# Minibinder swaps against an HTH marR-type domain-containing protein

Target, an HTH marR-type domain-containing protein: MSGSESGWTDGLSPSAKLVVKVLEYRGSLTQKEIIEQSRLSGRTVRNALEQLQRAGTVEKGICIEDARQNRYKLTPPVADRIAGGD

Starting binder: SDDDDDDDDLEEILDVLIDLLEELGKRISRVGNPPPSLKAKAKELIEEAKDAKKRLGPSMSVKEVEKQIFWLFDKLFEIVAEFEKFLKEEKKKE

Predicted complex (target, then binder):
Amino acid sequence: MSGSESGWTDGLSPSAKLVVKVLEYRGSLTQKEIIEQSRLSGRTVRNALEQLQRAGTVEKGICIEDARQNRYKLTPPVADRIAGGD
Amino acid sequence: SDDDDDDDDLEEILDVLIDLLEELGKRISRVGNPPPSLKAKAKELIEEAKDAKKRLGPSMSVKEVEKQIFWLFDKLFEIVAEFEKFLKEEKKKE
Repeated sequence: MSGSESGWTDGLSPSAKLVVKVLEYRGSLTQKEIIEQSRLSGRTVRNALEQLQRAGTVEKGICIEDARQNRYKLTPPVADRIAGGD
Repeated sequence: SDDDDDDDDLEEILDVLIDLLEELGKRISRVGNPPPSLKAKAKELIEEAKDAKKRLGPSMSVKEVEKQIFWLFDKLFEIVAEFEKFLKEEKKKE
């Protein structure tokens, strides 16, 4: 298997790519906020976040304001890879 | 069999894009004196997104449609940033 594949696009559905764009713009969001801002269904967002976490594209943190929720944000190296999608 | 078709997912994303652009256009219109170029940019992108949806499939490859969609999202977020900057500057004038 060649190591020259576009890593951020090969493992991601279009819905996952939309979630990346939302996080790129907004920085850090809860799952509910991602659903609201992306207009995707809750199931689609959950699947997208699972894909992104497995790929290392997104990191999950605890929402300080409400510990029952997680916050998601892009990892900094991933943002650079998205910008350079040759 | 392959029942998860990228075309189906891309059409949903285009619908989302159009909804977001239309909501943005409505938000811009609710401001008393919005920058005219901002409203025009949003309207132009709505037309481009609807055109892309109409051409989805036979006239465009899946990868080309995907590139168009995410180019349109880049433009959407540029307009949002300009609008937020405008609102911030209007607040300073008070």

All structures and binding changes here are computational predictions, not experimental observations.

## Helices 1 and 3 across the target's face

The first mutant combined E23K and F70I. The binder's E23 had grazed the target's R39, while F70 had rested against K17 and L18. Binding was predicted to be disfavoured relative to the starting design. No reliable pose emerged; a positive charge near R39 or the loss of the ring could have been responsible.

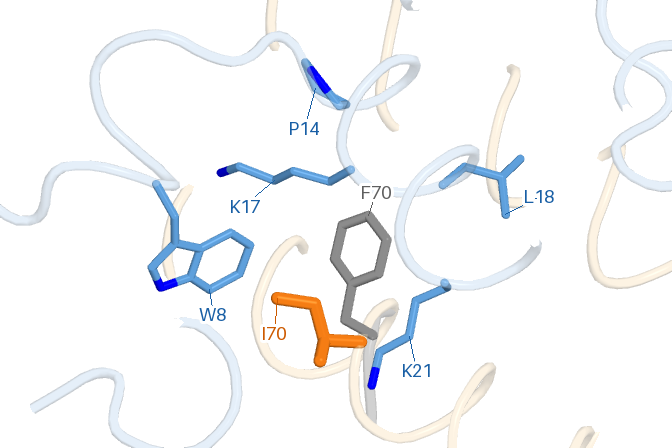
F70I overlaid on the earlier pose near target P14, K17, L18 and K21, with the old side chain gray, the new one orange and target residues blue. These views use one predicted model apiece and draw its polar contacts as dashes; the text follows the consensus of the predictions, so the two can differ.

F70L came with D74E, which lengthened an acid that had formed a salt bridge with the target's K21. The modelled interaction lost strength against the starting design, still the working design, and its geometry was uncertain. Both swaps preserved the general chemistry, so shape or reach may have mattered.

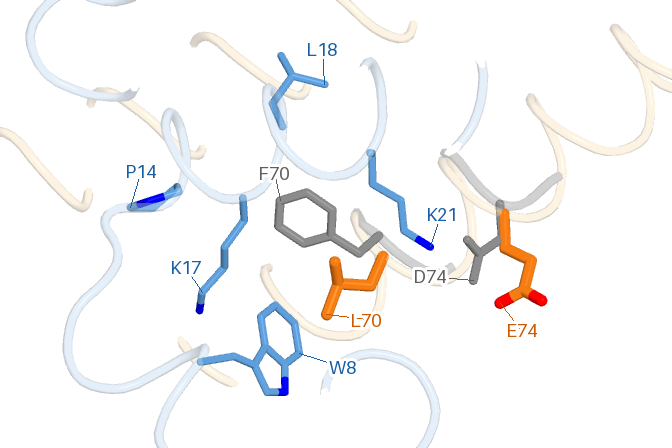
F70L and D74E overlaid on the earlier pose near target K17, L18 and K21.

L20D replaced a helix 1 leucine that had lain against the target's R39. The computed interface was worse than the working design's, with no dependable placement. Although an acid can pair with arginine, this position probably needed a nonpolar side chain against the arginine's hydrocarbon stem.

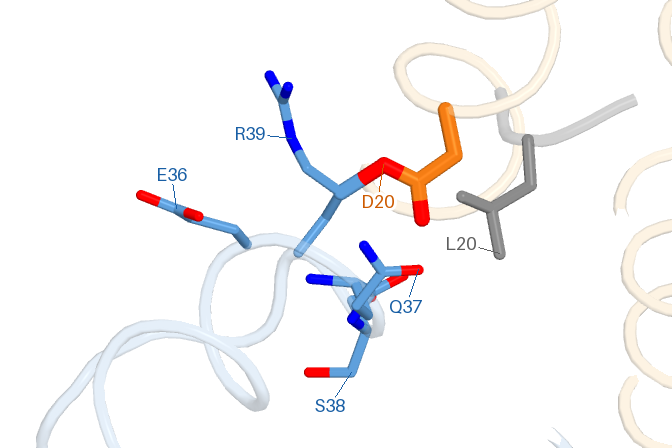
L20D beside target Q37, S38 and R39.

The next mutant paired F70S, removing the ring beside the target's K17 and L18, with V80M, at a valine touching its Y25. Binding was predicted to be less favourable, and the pose was unresolved. Serine would cover little of L18, but the two effects could not be separated.

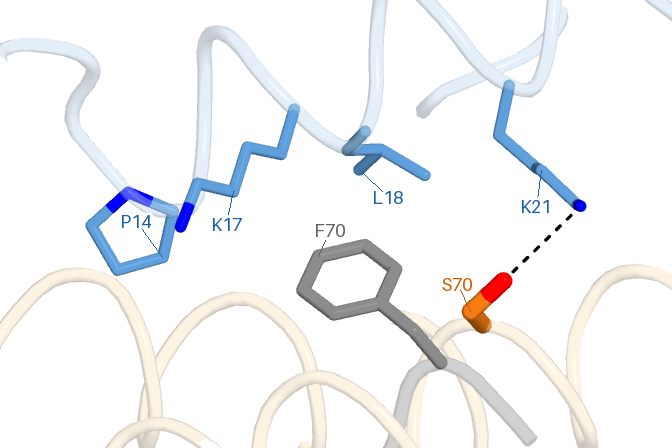
F70S near target P14, K17, L18 and K21.

F77V shrank a helix 3 residue that had spanned the target's K21, V22 and Y25. The interaction was expected to weaken against the working design. The model found no convincing arrangement, plausibly because valine was too short to bridge these three residues.

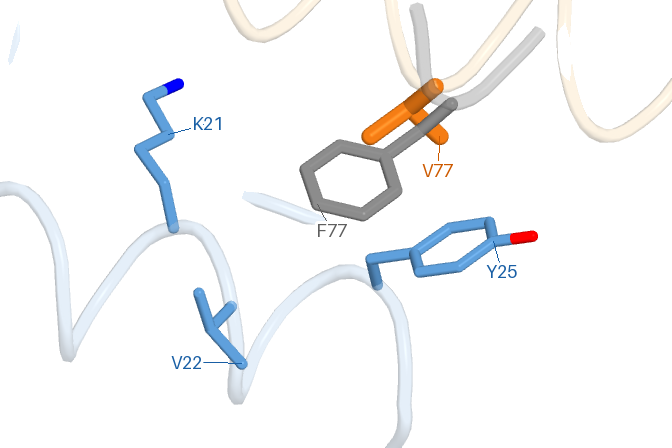
F77V facing target K21, V22 and Y25.

I13W, V16Y, E66Y and V80M went in together. On the target, I13 had touched P14 and L18, V16 had met R39, E66 had formed a salt bridge with K17, and V80 had touched Y25. The predicted interface was poorer than the working design's and could not be placed reliably. Three new aromatic side chains may have crowded it, though no single swap could be blamed.

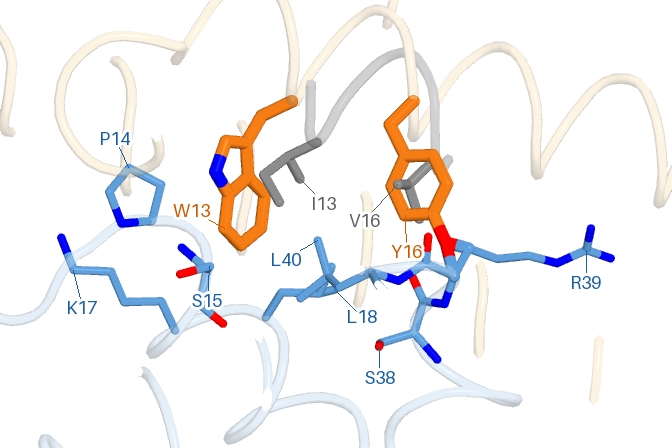
I13W and V16Y near target P14, S15, L18, R39 and L40.

I13V trimmed the side chain against the target's P14 and L18, while A81V enlarged one that had only brushed Y25. Binding was predicted to be favoured, and this mutant became the working design. V13 sat against P14 and S15, and V81 made no consistent target contact. The binder's D9 added packing and a backbone hydrogen bond with S15, and D19 gained a salt bridge to R39. The smaller residue at 13 may have let helix 1 settle closer, although neither swap was tested alone.

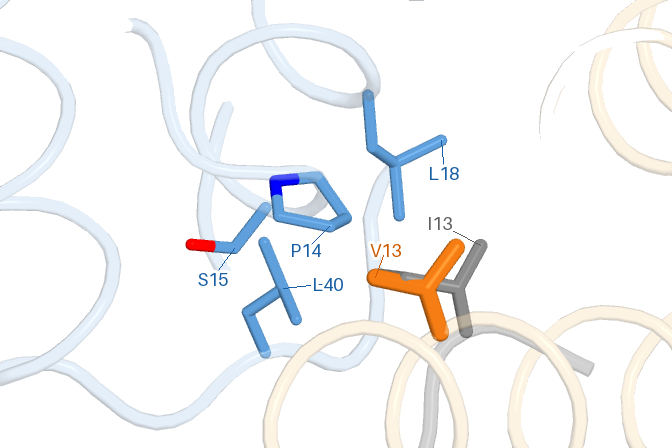
I13V near target P14, S15, L18 and L40.

## Around the target's P14, S15 and K17

F70R put a positive charge where the binder's ring had contacted the target's K17 and L18. The modelled interaction was far weaker than the working design's, with no trustworthy pose. Arginine probably sacrificed flat, nonpolar packing while also repelling K17.

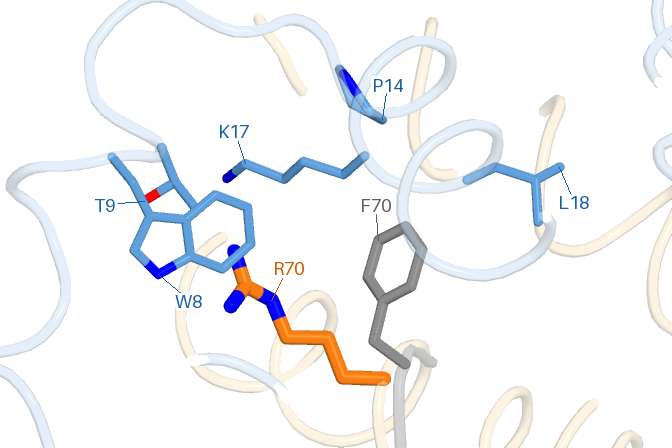
F70R overlaid on the earlier pose near target P14, K17 and L18.

E66R reversed the charge of the binder residue that had packed and paired with the target's K17. The computed interface was worse than the working design's. Its structure remained uncertain, but turning an attraction to lysine into repulsion was a likely cause.

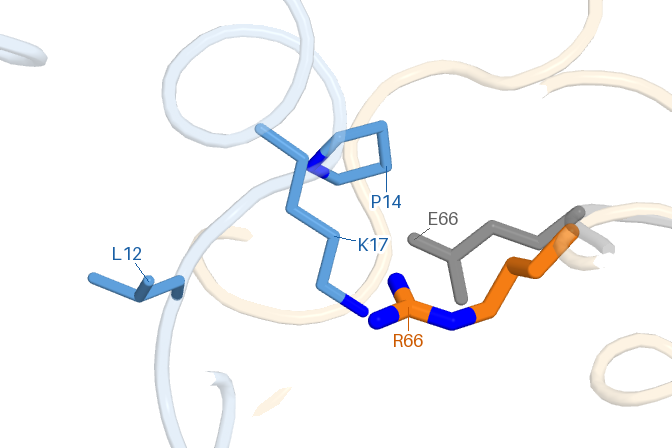
E66R overlaid on the earlier pose near target L12, P14 and K17.

V13F was combined with K67R. The binder's V13 had nestled against the target's P14 and S15, and K67 had only skimmed M1 and S2. Binding was predicted to be strongly disfavoured, and no clear pose was found. Since K67R kept its charge at a marginal contact, crowding by F13 seemed the likelier explanation, consistent with the mutant containing W13.

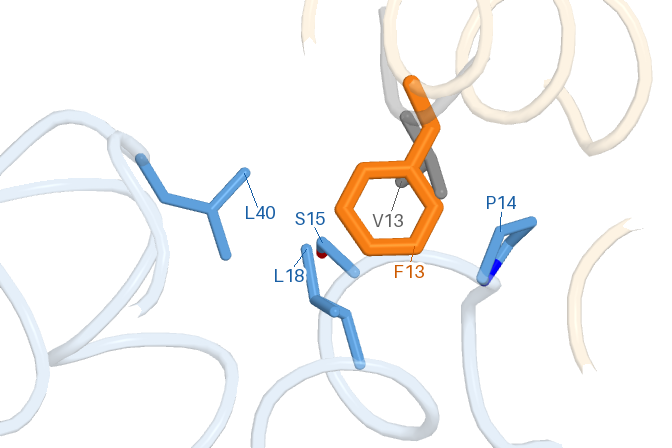
V13F overlaid on the earlier pose near target P14, S15, L18 and L40.

D9S changed a binder loop residue that had touched the target's P14 and S15, hydrogen-bonding to S15 at contacts that included its backbone. The predicted interaction lost a great deal of strength against the working design. No secure placement emerged. Shorter and uncharged, serine probably could not reproduce the carboxylate's hydrogen bonds.

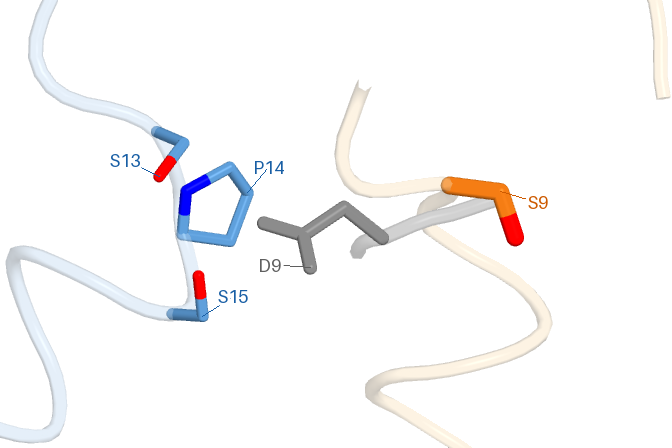
D9S beside target S13, P14 and S15.

## The target's R39 loop and L18 patch

E23S was paired with E48M. The binder's E23 had been at the fringe of the target's R39, and E48, on helix 2, had made no lasting target contact. The modelled interface improved on the working design, and both swaps were carried forward. S23 hydrogen-bonded to R39, while M48 stayed off the interface. The binder's E12 also gained packing against L40 and T44 and a hydrogen bond to T44. A better fit of helix 1 along this loop may have explained the gain, but neither swap was isolated.

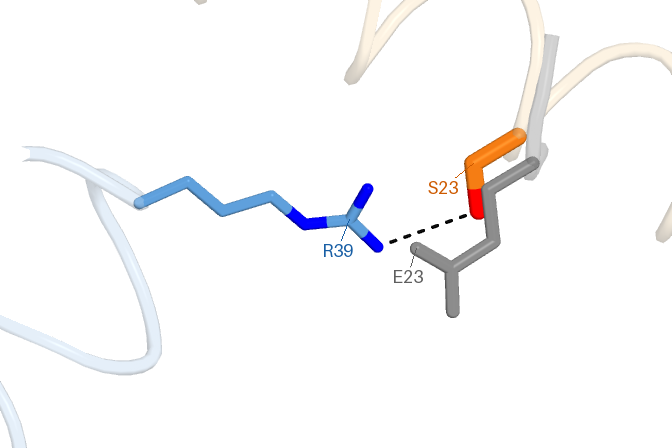
E23S beside target R39.

D19S and F70D came next. The binder's D19 had packed and formed a salt bridge with the target's R39, and F70 now covered P14, K17 and L18. Binding was predicted to be much less favourable than in the working design. S19 made a hydrogen bond to R39, while D70 hardly reached K17 and K21. Packing of the binder's D9 on S15 and E66 on K17 also disappeared. An acid near the lysines apparently could not make up for losing both the ring and the salt bridge.

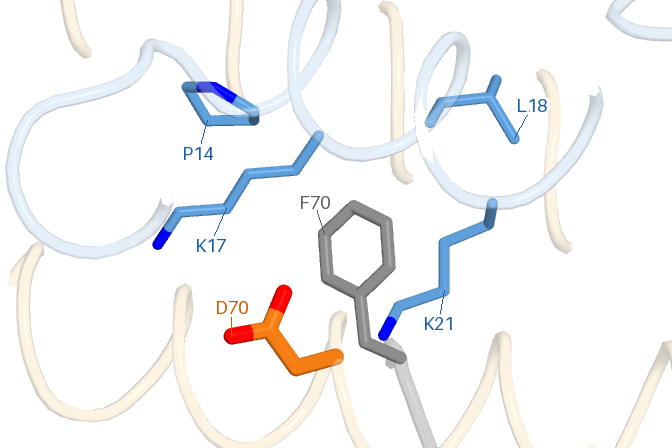
F70D near target P14, K17, L18 and K21.

F73I exchanged a binder ring that had touched only the target's L18 for a branched aliphatic side chain. The interaction was predicted to gain strength, making this the working design. I73 reached K17, L18 and K21. The binder's E12 added a hydrogen bond to S41, and E66 and I69 came against P14. Meanwhile D9 left P14, and E66 lost both its packing and its salt bridge with K17. Isoleucine seemed to fit better among L18 and the lysine stems, allowing a rearrangement that outweighed those losses.

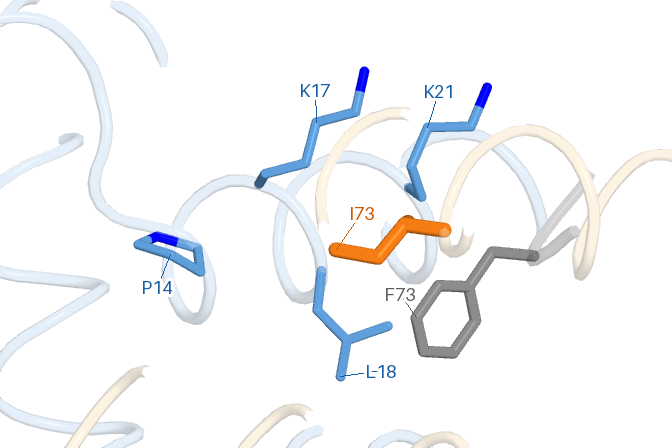
F73I among target P14, K17, L18 and K21.

V16A, S29R, E66Q and V80M were introduced together. The binder's V16 had touched the target's R39 and L40, E66 had touched P14, and V80 had touched Y25; S29 had no regular partner. The computed interface was better than the working design's, and all four swaps were kept. A16, Q66 and M80 retained those contacts, and R29 stayed clear of the target. The binder's L20 gained contact with S38, while S23 lost its hydrogen bond to R39. Alanine may have let helix 1 approach the loop more closely, but the contacts did not single out a cause. V80M had appeared in two mutants predicted to be weaker, so it was evidently tolerable in at least this setting.

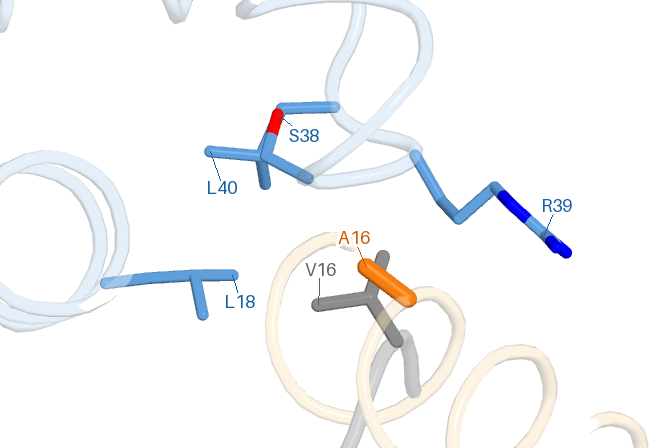
V16A near target L18, S38, R39 and L40.

L20I moved the branch point of the binder side chain lying against the target's S38 and R39. Predicted binding was essentially unaffected, and the working design kept leucine. I20 made the same contacts, and the binder's D9 gained a hydrogen bond to S15. Set beside L20D, this suggested that nonpolar character mattered more here than exact shape.

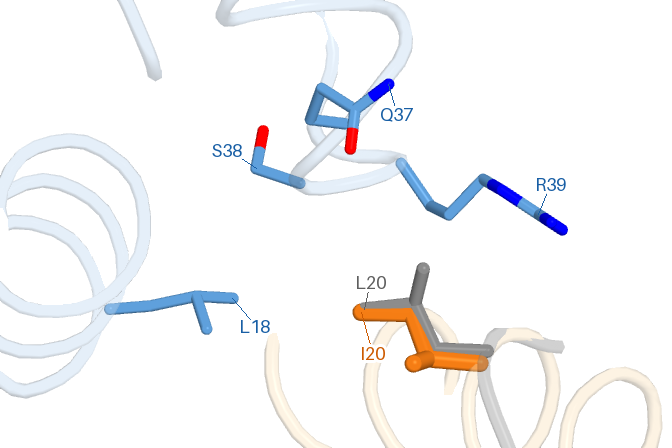
L20I near target L18, Q37, S38 and R39.

## The whole interface

The best design carried I13V, V16A, E23S, S29R, E48M, E66Q, F73I, V80M and A81V. It was predicted to bind far better than the starting design, with a confidently modelled interface.

Final binder: SDDDDDDDDLEEVLDALIDLLESLGKRIRRVGNPPPSLKAKAKELIEMAKDAKKRLGPSMSVKEVQKQIFWLIDKLFEIMVEFEKFLKEEKKKE

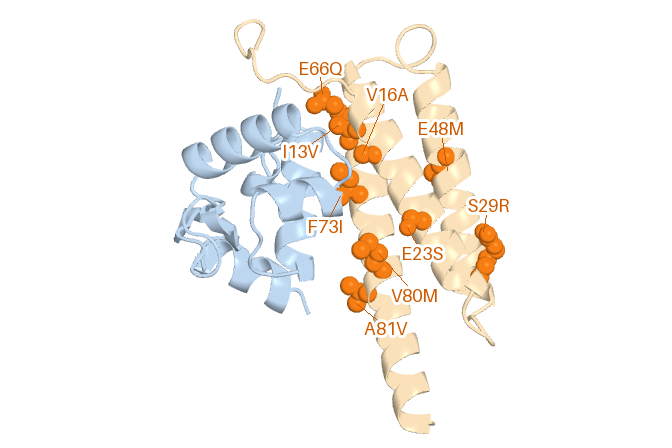
The final complex, with the target pale blue, the binder pale orange and side chains that differ from the start shown as orange spheres.

## What this target wants

On binder helix 3, the predictions favoured a nonpolar strip with rings at particular positions. F70 ended against the target's S13, P14 and K17, and every mutant replacing it fared worse, although only F70R was tested alone. F77 spanned L18, K21, V22 and Y25, where valine fell short. Between them, position 73 preferred isoleucine to phenylalanine. The binder's D74 finished in a salt bridge with K17, while M80, V81 and a hydrogen-bonding E84 gathered around Y25.

On helix 1, the favoured designs had compact residues, V13 against the target's P14 and S15 and A16 against R39 and L40, with leucine or isoleucine at 20. Acids supplied the polar contacts: the binder's E12 hydrogen-bonded to S41 and T44, and D19 paired with R39. The binder's D9 mattered when tested, though it was no longer among the final design's main contacts.

The predictions argued against arginine at binder positions 66 and 70 near the target's K17, aspartate at 20 and, less certainly, aromatic bulk at 13 and 16. Overall, they favoured close nonpolar packing over the target's P14, L18 and Y25, bordered by acids that reach its basic and hydroxyl side chains.